The target is a bacterial protein of the bAvd family, associated with diversity-generating retroelements. The binding site lies mainly along a helix near its C-terminus, with a contribution from the N-terminal segment. The binder was a 115-residue nanobody, numbered here sequentially rather than by an antibody scheme.

Target sequence: MSKPHKRLVAWQKSIDLVLVEKVYEVSKNLPRDEIYGLTSQLRRAAVSVPSNIAEGAAGRSPGQFKNYLSVAIGSLNELATQIEIVRRIGYLSASAVAKTEALIDECLAVTYGLRKSLN

Starting nanobody sequence: QVQLQESGGGLVQAGGSLRLSCAVSGITSSKYSIYWYRQAPGKQRELVAIITSRNIPIYADSAKGRFTISRDNTKNTVYLQMDNLKPEDTAVYYCNAVAGEDDYWGQGTQVTVSS

This is the structural model for those sequences.
Amino acid sequence: MSKPHKRLVAWQKSIDLVLVEKVYEVSKNLPRDEIYGLTSQLRRAAVSVPSNIAEGAAGRSPGQFKNYLSVAIGSLNELATQIEIVRRIGYLSASAVAKTEALIDECLAVTYGLRKSLN
Amino acid sequence: QVQLQESGGGLVQAGGSLRLSCAVSGITSSKYSIYWYRQAPGKQRELVAIITSRNIPIYADSAKGRFTISRDNTKNTVYLQMDNLKPEDTAVYYCNAVAGEDDYWGQGTQVTVSS
Repeated sequence: MSKPHKRLVAWQKSIDLVLVEKVYEVSKNLPRDEIYGLTSQLRRAAVSVPSNIAEGAAGRSPGQFKNYLSVAIGSLNELATQIEIVRRIGYLSASAVAKTEALIDECLAVTYGLRKSLN
Repeated sequence: QVQLQESGGGLVQAGGSLRLSCAVSGITSSKYSIYWYRQAPGKQRELVAIITSRNIPIYADSAKGRFTISRDNTKNTVYLQMDNLKPEDTAVYYCNAVAGEDDYWGQGTQVTVSS
């Protein structure tokens, strides 16, 4: 992997880890009944993002790396939907999830950008 | 039909500044993201900066502290202000717009930084 891609991967991982931290923080405020439901699903989707970036970056071909990036994008979209569910059913207010939504958008943008940089 | 037109490239001495523009036409929504990429001869295309549909700027490490991305919605134009330019910034710079499922590219503008 070239030096510019290594810097982008490190940058992506940093942003993804901030998102994971925020998801764990906001999901603590969900009802206890959701421990094995939405709370578990949110955290699994969030952790999947940096996990797939790291797996794809580990000496894989550009085609394989693009596949892992596509999985990460899927996990980010899943997370976005789950956050919308949390908001719509009233577990958390729009203001309570705003930072998390912004981070998801940032992670999506960078992950799309990284995937496009691979030919 | 959607068109992206980059402008503002040119020749500049190291330490100088350039402001690139990406004029967007044919997208009626303000809900699009702009990506700036650059590509030097013989090198891979490199992501430089992003401004998201929610106007959040994001910078690659090579750009942090030197480049600023901004959007003027009244002119439907995204700018990349490039300060303290270095010879390694020499490349063709491309803007890329993403609106929903659609993905649009400009033709690029050459930036050359002499030492």

All structures and binding effects described here were predicted by computation, and none was measured.

In the starting design, the nanobody's Tyr35, Ile50 and Ile58 covered a largely nonpolar patch formed by target Trp11, Ala109, Val110 and Gly113. Salt bridges flanked this patch, linking nanobody Arg54 to target Asp105 and nanobody Asp103 to target Lys116. Framework residues also reached toward the target's N-terminus. Each variant was made from, and compared with, the working design, meaning the best design up to that point.

## Variant 1: Y59R

Y59R left predicted binding essentially unchanged. Tyr59, in CDR2, only grazed target Trp11, and arginine did the same. A contact between nanobody Glu46 and target Pro4 disappeared without evident cost. The starting sequence remained the working design.

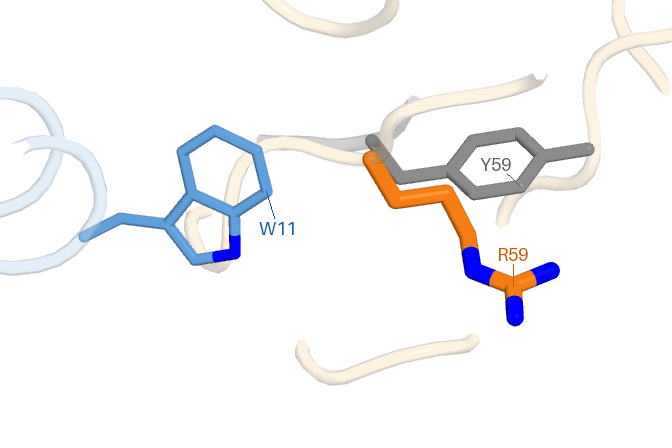
Y59R beside target Trp11, with the old side chain in gray, the new one in orange and the target residue in blue. Only one of the repeated predictions is pictured each time, with dashes for its possible hydrogen bonds; a bond that most other predictions lack is treated as absent in the text.

## Variant 2: I50V

I50V was predicted to destabilize the complex. Ile50, in CDR2, rested against target Ala109 and Val110, whereas the valine variant could not be placed reliably. Valine keeps the branching but is one carbon smaller, so it may have fallen short of this nonpolar surface. Ile50 was kept.

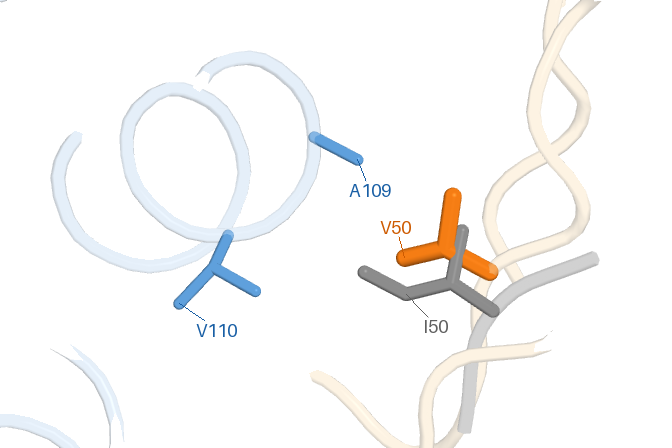
I50V with target Ala109 and Val110.

## Variant 3: Y35M

Predicted binding was weaker with Y35M. Tyr35, in CDR1, lay against target Ala109 and Gly113 and formed a hydrogen bond to the Ala109 backbone. No dependable binding geometry emerged for methionine, which is hydrophobic but offers neither a flat ring nor a hydroxyl. The mutation was discarded.

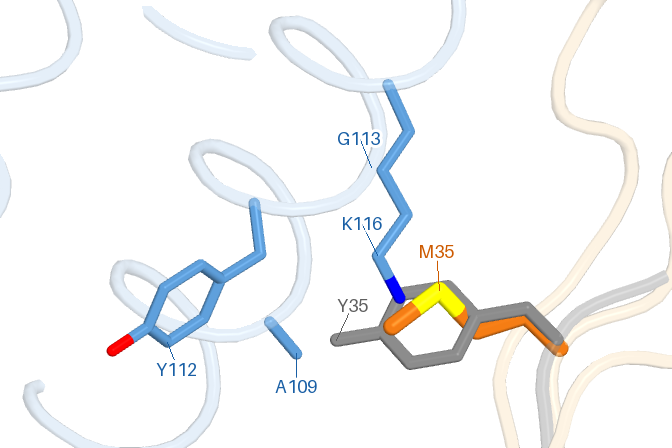
Y35M superimposed on the earlier design's pose, with target Ala109, Tyr112, Gly113 and Lys116.

## Variant 4: Y35L

Y35L was expected to reduce affinity, and Tyr35 stayed. Leucine is shorter than tyrosine, and its side chain cannot hydrogen-bond to the backbone of target Ala109. The variant's placement was uncertain, but the result suggested that hydrophobicity alone was insufficient here.

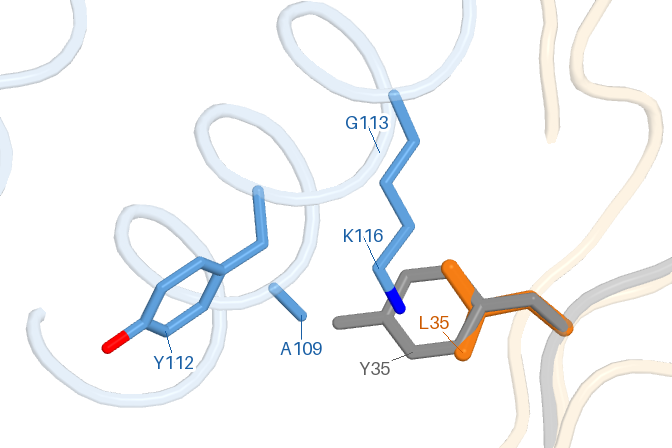
Y35L overlaid on the earlier design's pose, near target Ala109, Tyr112, Gly113 and Lys116.

## Variant 5: Y59F

Y59F had no appreciable effect on predicted affinity and was not adopted. Phenylalanine, like tyrosine, made only glancing contact with target Trp11. Since neither removing the hydroxyl nor introducing arginine mattered, position 59 appeared to be peripheral.

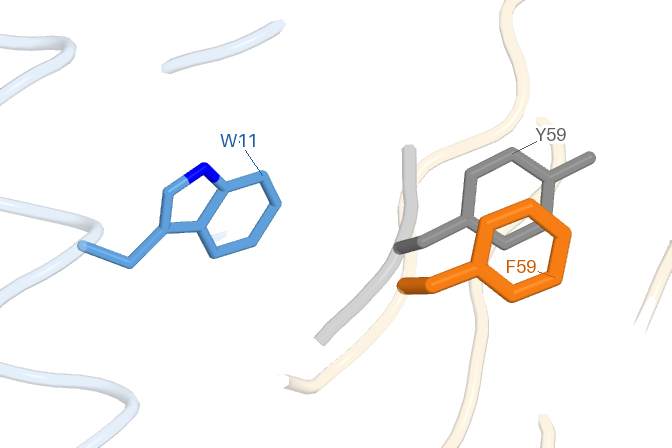
Y59F next to target Trp11.

## Variant 6: D103E

With D103E, predicted binding was weaker. Asp103, in CDR3, formed a salt bridge with target Lys116, while the glutamate variant had no well-defined bound arrangement. The charge was conserved, so the extra methylene may have misplaced the carboxylate or added unhelpful flexibility. Asp103 was retained.

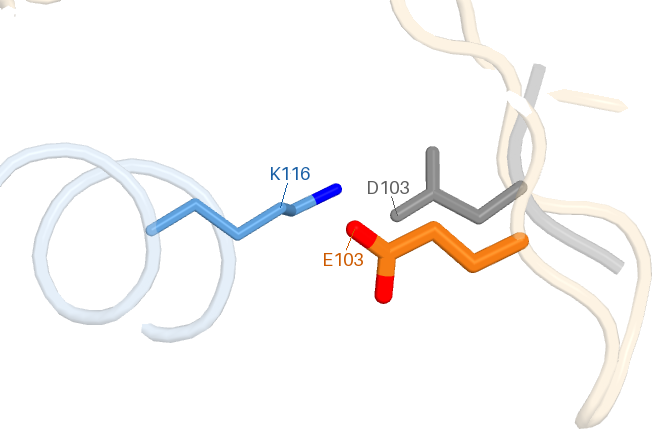
D103E with target Lys116.

## Variant 7: S33F

S33F was predicted to stabilize the complex greatly. Ser33, in CDR1, had made no consistent contact, but phenylalanine lay against target Leu108, Ala109 and Tyr112. These residues span about one helical turn, and covering their hydrophobic surface probably explained the gain.

Elsewhere, nanobody Arg54 reached target Glu101, and the nanobody's own Glu101 formed a salt bridge with target Arg115. Nanobody Tyr37 and Arg45 lost hydrogen bonds to the target backbone, and Tyr35 lost contact with target Gly113. S33F entered the working design.

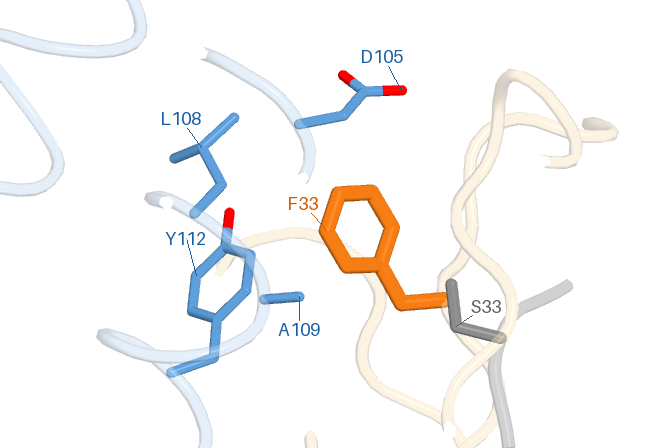
S33F with target Asp105, Leu108, Ala109 and Tyr112.

## Variant 8: Y35N

Y35N was expected to reduce affinity sharply and was rejected. In the working design, Tyr35 still touched target Ala109 and bonded to its backbone, but the asparagine variant could not be positioned with confidence. Asparagine can donate hydrogen bonds, yet it probably lacked the reach and packing surface of the ring.

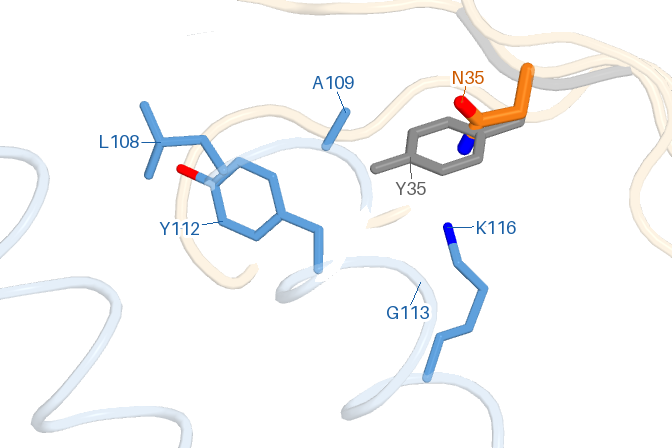
Y35N superimposed on the earlier design's pose, with target Leu108, Ala109, Tyr112, Gly113 and Lys116.

## Variant 9: I58L

Predicted binding was stronger with I58L, which joined S33F in the working design. Both isomers at this CDR2 position contacted target Trp11 and Glu106, and nearby nanobody Ile56 gained a contact with Glu106. Moving the branch away from the backbone may have let this part of CDR2 fit the helix more closely.

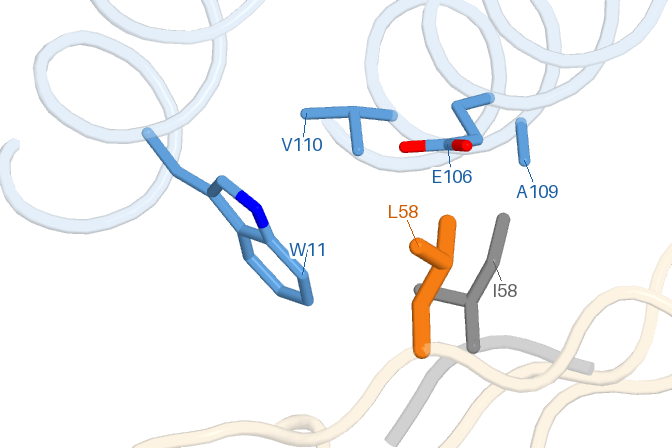
I58L among target Trp11, Glu106, Ala109 and Val110.

## Variant 10: L58G

L58G was predicted to destabilize the complex severely. Glycine removed the side chain that had met target Trp11 and Glu106, and no reliable bound structure was obtained. Lost packing and a more flexible backbone could both have contributed. Leu58 remained.

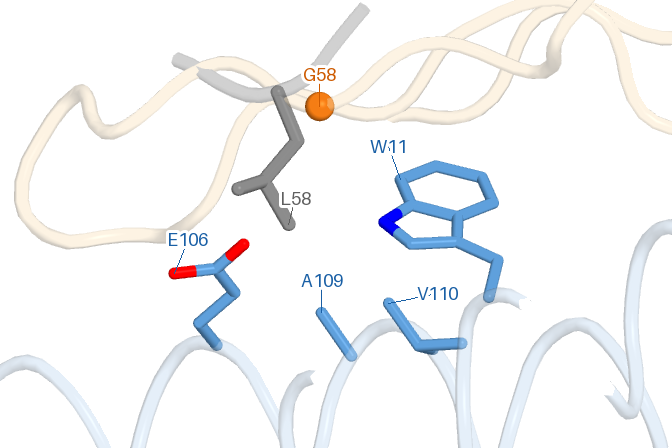
L58G with target Trp11, Glu106, Ala109 and Val110.

## Variant 11: V98P

V98P was expected to reduce affinity and was set aside. Val98, in CDR3, leaned against target Tyr112, whereas proline made no persistent contact. Nanobody Trp105 also lost its contact with target Lys116, suggesting that proline's constrained backbone disturbed the loop beyond the mutated position.

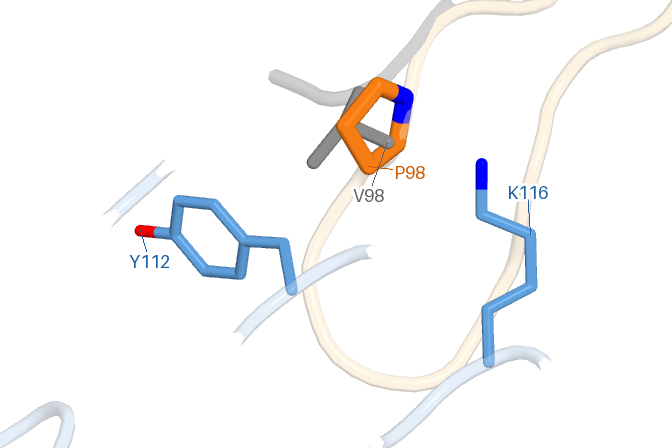
V98P near target Tyr112 and Lys116.

## Variant 12: T52G

Predicted binding was much weaker with T52G. Thr52, in CDR2, both touched target Asp105 and hydrogen-bonded to it, a natural pairing of hydroxyl and carboxylate. Glycine has no side chain for either role and may also have loosened the loop, although the variant's geometry was unresolved. Thr52 was kept.

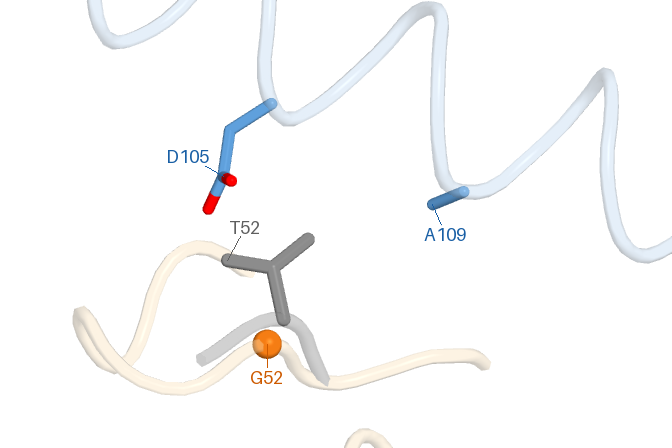
T52G overlaid on the earlier design's pose, with target Asp105 and Ala109.

## Variant 13: Y35H

Y35H was predicted to destabilize the complex markedly. Histidine hydrogen-bonded to the backbones of target Ala109 and Gly113, but lacked the packing that Tyr35 made against both in the working design at this stage. Nanobody Tyr37, Leu47 and Ile50 gained contacts, while the hydrogen bond from nanobody Asn96 to target Lys116 and the salt bridge from nanobody Glu101 to target Arg115 were lost. The new interactions apparently could not replace the old ones, and Tyr35 stayed.

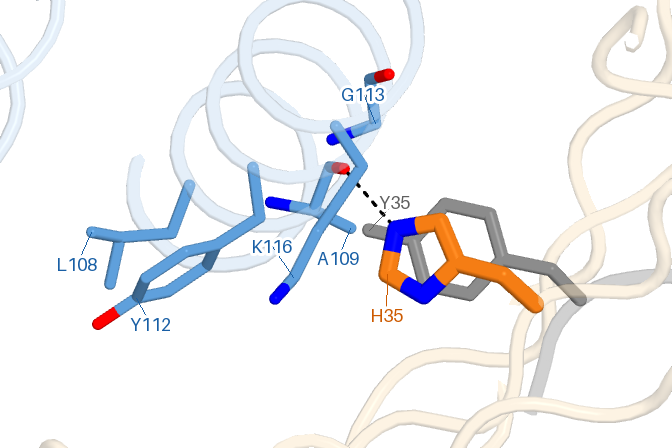
Y35H with target Leu108, Ala109, Tyr112, Gly113 and Lys116.

## Variant 14: Y35Q

With Y35Q, predicted binding was far weaker, so the working design stood. Glutamine reaches farther than asparagine, but it too gave no trustworthy placement. A flexible amide was probably a poor substitute for a rigid ring lying over target Ala109 and Gly113 and presenting a hydroxyl to the backbone.

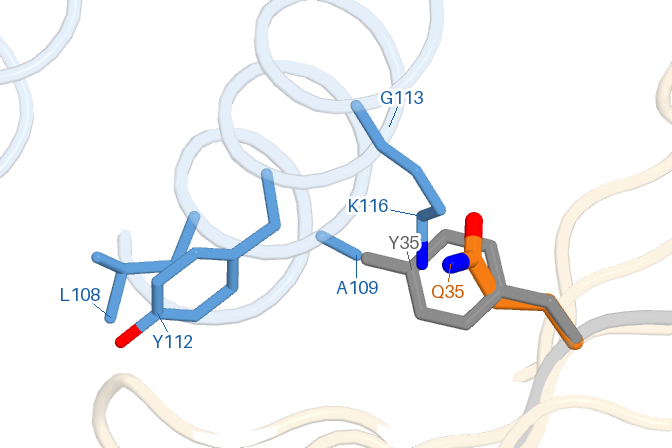
Y35Q superimposed on the earlier design's pose, with target Leu108, Ala109, Tyr112, Gly113 and Lys116.

## Variant 15: G100H

G100H left predicted affinity about the same and was not carried forward. Gly100, in CDR3, only brushed target Tyr112, while histidine formed a hydrogen bond to it through its own backbone. Nanobody Ser53 also gained a hydrogen bond to target Asp105. Such bonds replace bonds to water, which may explain why they brought no net benefit.

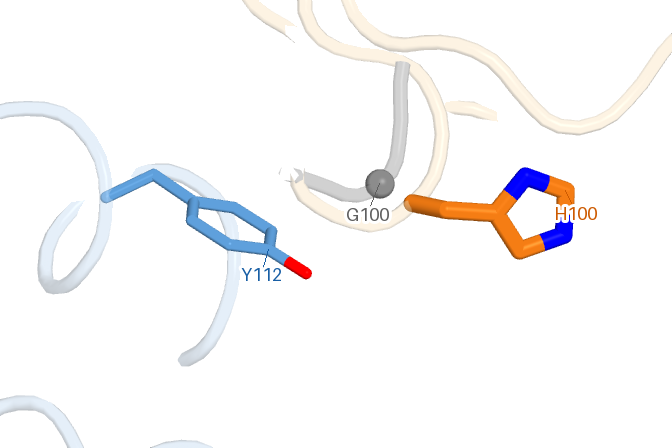
G100H beside target Tyr112.

## Variant 16: I56L

I56L was expected to enhance affinity and was added to the working design. Isoleucine and leucine at this CDR2 position both lay against target Ala102 and Glu106, so the contacts alone did not explain the gain. Leucine's shape may have better matched the alanine methyl and the aliphatic part of the glutamate.

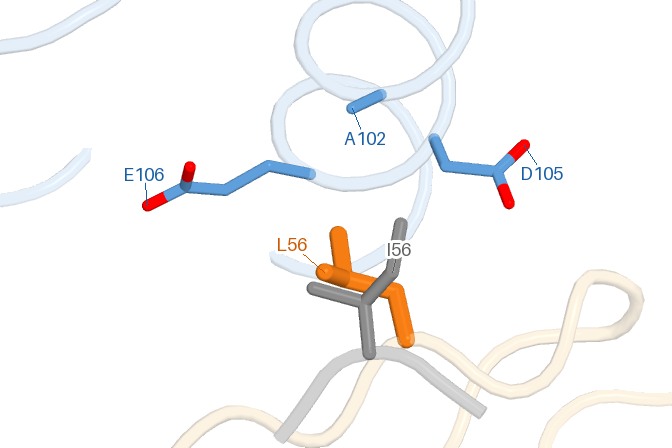
I56L with target Ala102, Asp105 and Glu106.

## Variant 17: L56A

L56A weakened predicted binding. Alanine did not maintain leucine's contacts with target Ala102 and Glu106, presumably because it was too short. Nanobody Phe33 and Ser53 gained interactions with target Asp105, as did Thr52 with target Glu106, but these did not compensate. Leu56 was retained.

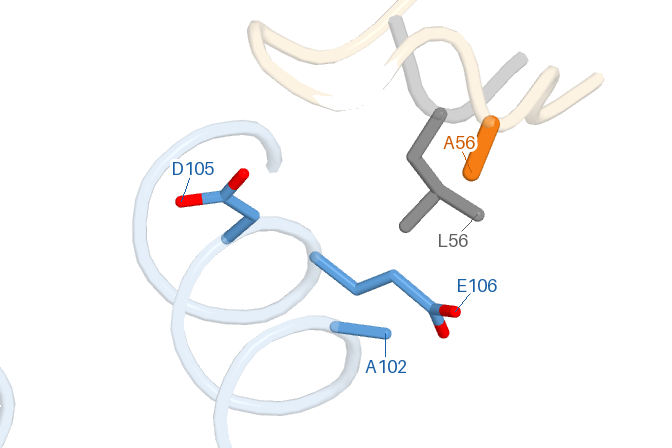
L56A near target Ala102, Asp105 and Glu106.

## Variant 18: Y35W

Y35W was predicted to destabilize the complex substantially and was rejected. Tryptophan preserved both the packing and the backbone hydrogen bond at target Ala109, and also reached target Tyr112. Nanobody Tyr37 gained a bond to the backbone of target Gly113. However, nanobody Phe33 exchanged its contact with target Tyr112 for one with Asp105, and Leu56 lost target Ala102. The larger ring may have displaced Phe33 from its favorable position.

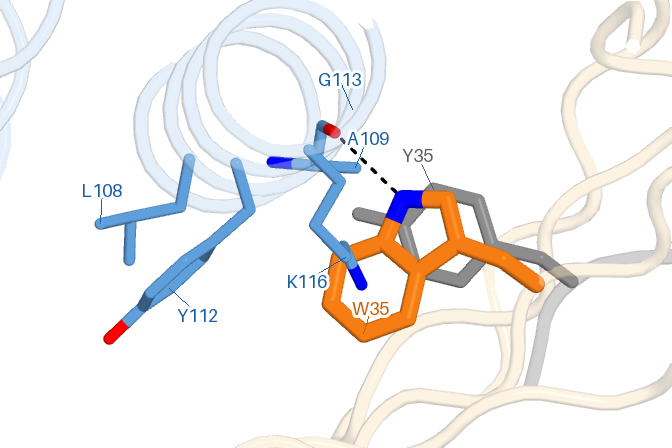
Y35W with target Leu108, Ala109, Tyr112, Gly113 and Lys116.

## The final design and what the target wants

The best design carried S33F+I56L+I58L, and its predicted binding was much stronger than that of the starting nanobody, with a confidently modelled interface.

Final nanobody sequence: QVQLQESGGGLVQAGGSLRLSCAVSGITSSKYFIYWYRQAPGKQRELVAIITSRNLPLYADSAKGRFTISRDNTKNTVYLQMDNLKPEDTAVYYCNAVAGEDDYWGQGTQVTVSS

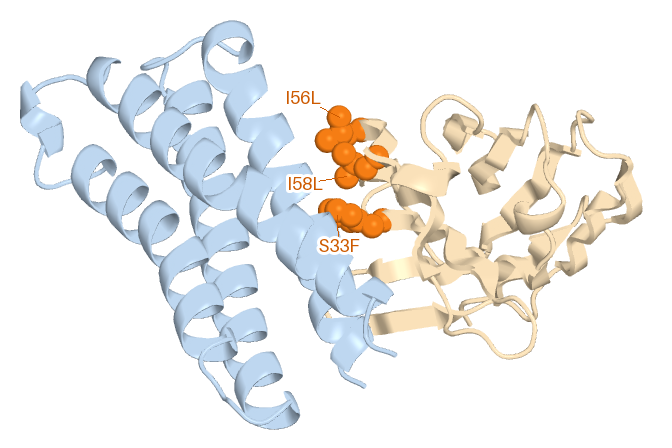
The final complex, with the target in pale blue, the nanobody in pale orange and the side chains changed by S33F+I56L+I58L as orange spheres.

The predictions favored close hydrophobic packing along the target's C-terminal helix. The largest gain came from phenylalanine at nanobody position 33, covering target Leu108, Ala109 and Tyr112. Position 35 favored tyrosine over all six replacements tried, probably because it combined packing and a backbone hydrogen bond in a ring of suitable size. In CDR2, leucine was preferred at positions 56 and 58, against target Ala102, Glu106 and Trp11, and isoleucine was preferred to valine at 50. In CDR3, valine at 98 supplied further packing against target Tyr112.

Around this core, the predictions favored keeping nanobody Thr52 paired with target Asp105 and nanobody Asp103 paired with target Lys116. Nanobody Arg54 and Asn96 also engaged these charged residues, although neither was varied. The changes at positions 59 and 100 offered no predicted benefit. The changes to avoid, on these predictions, were shortening the contacting side chains of CDR2, placing proline at 98, lengthening Asp103 and replacing Tyr35, even with a residue that made additional contacts.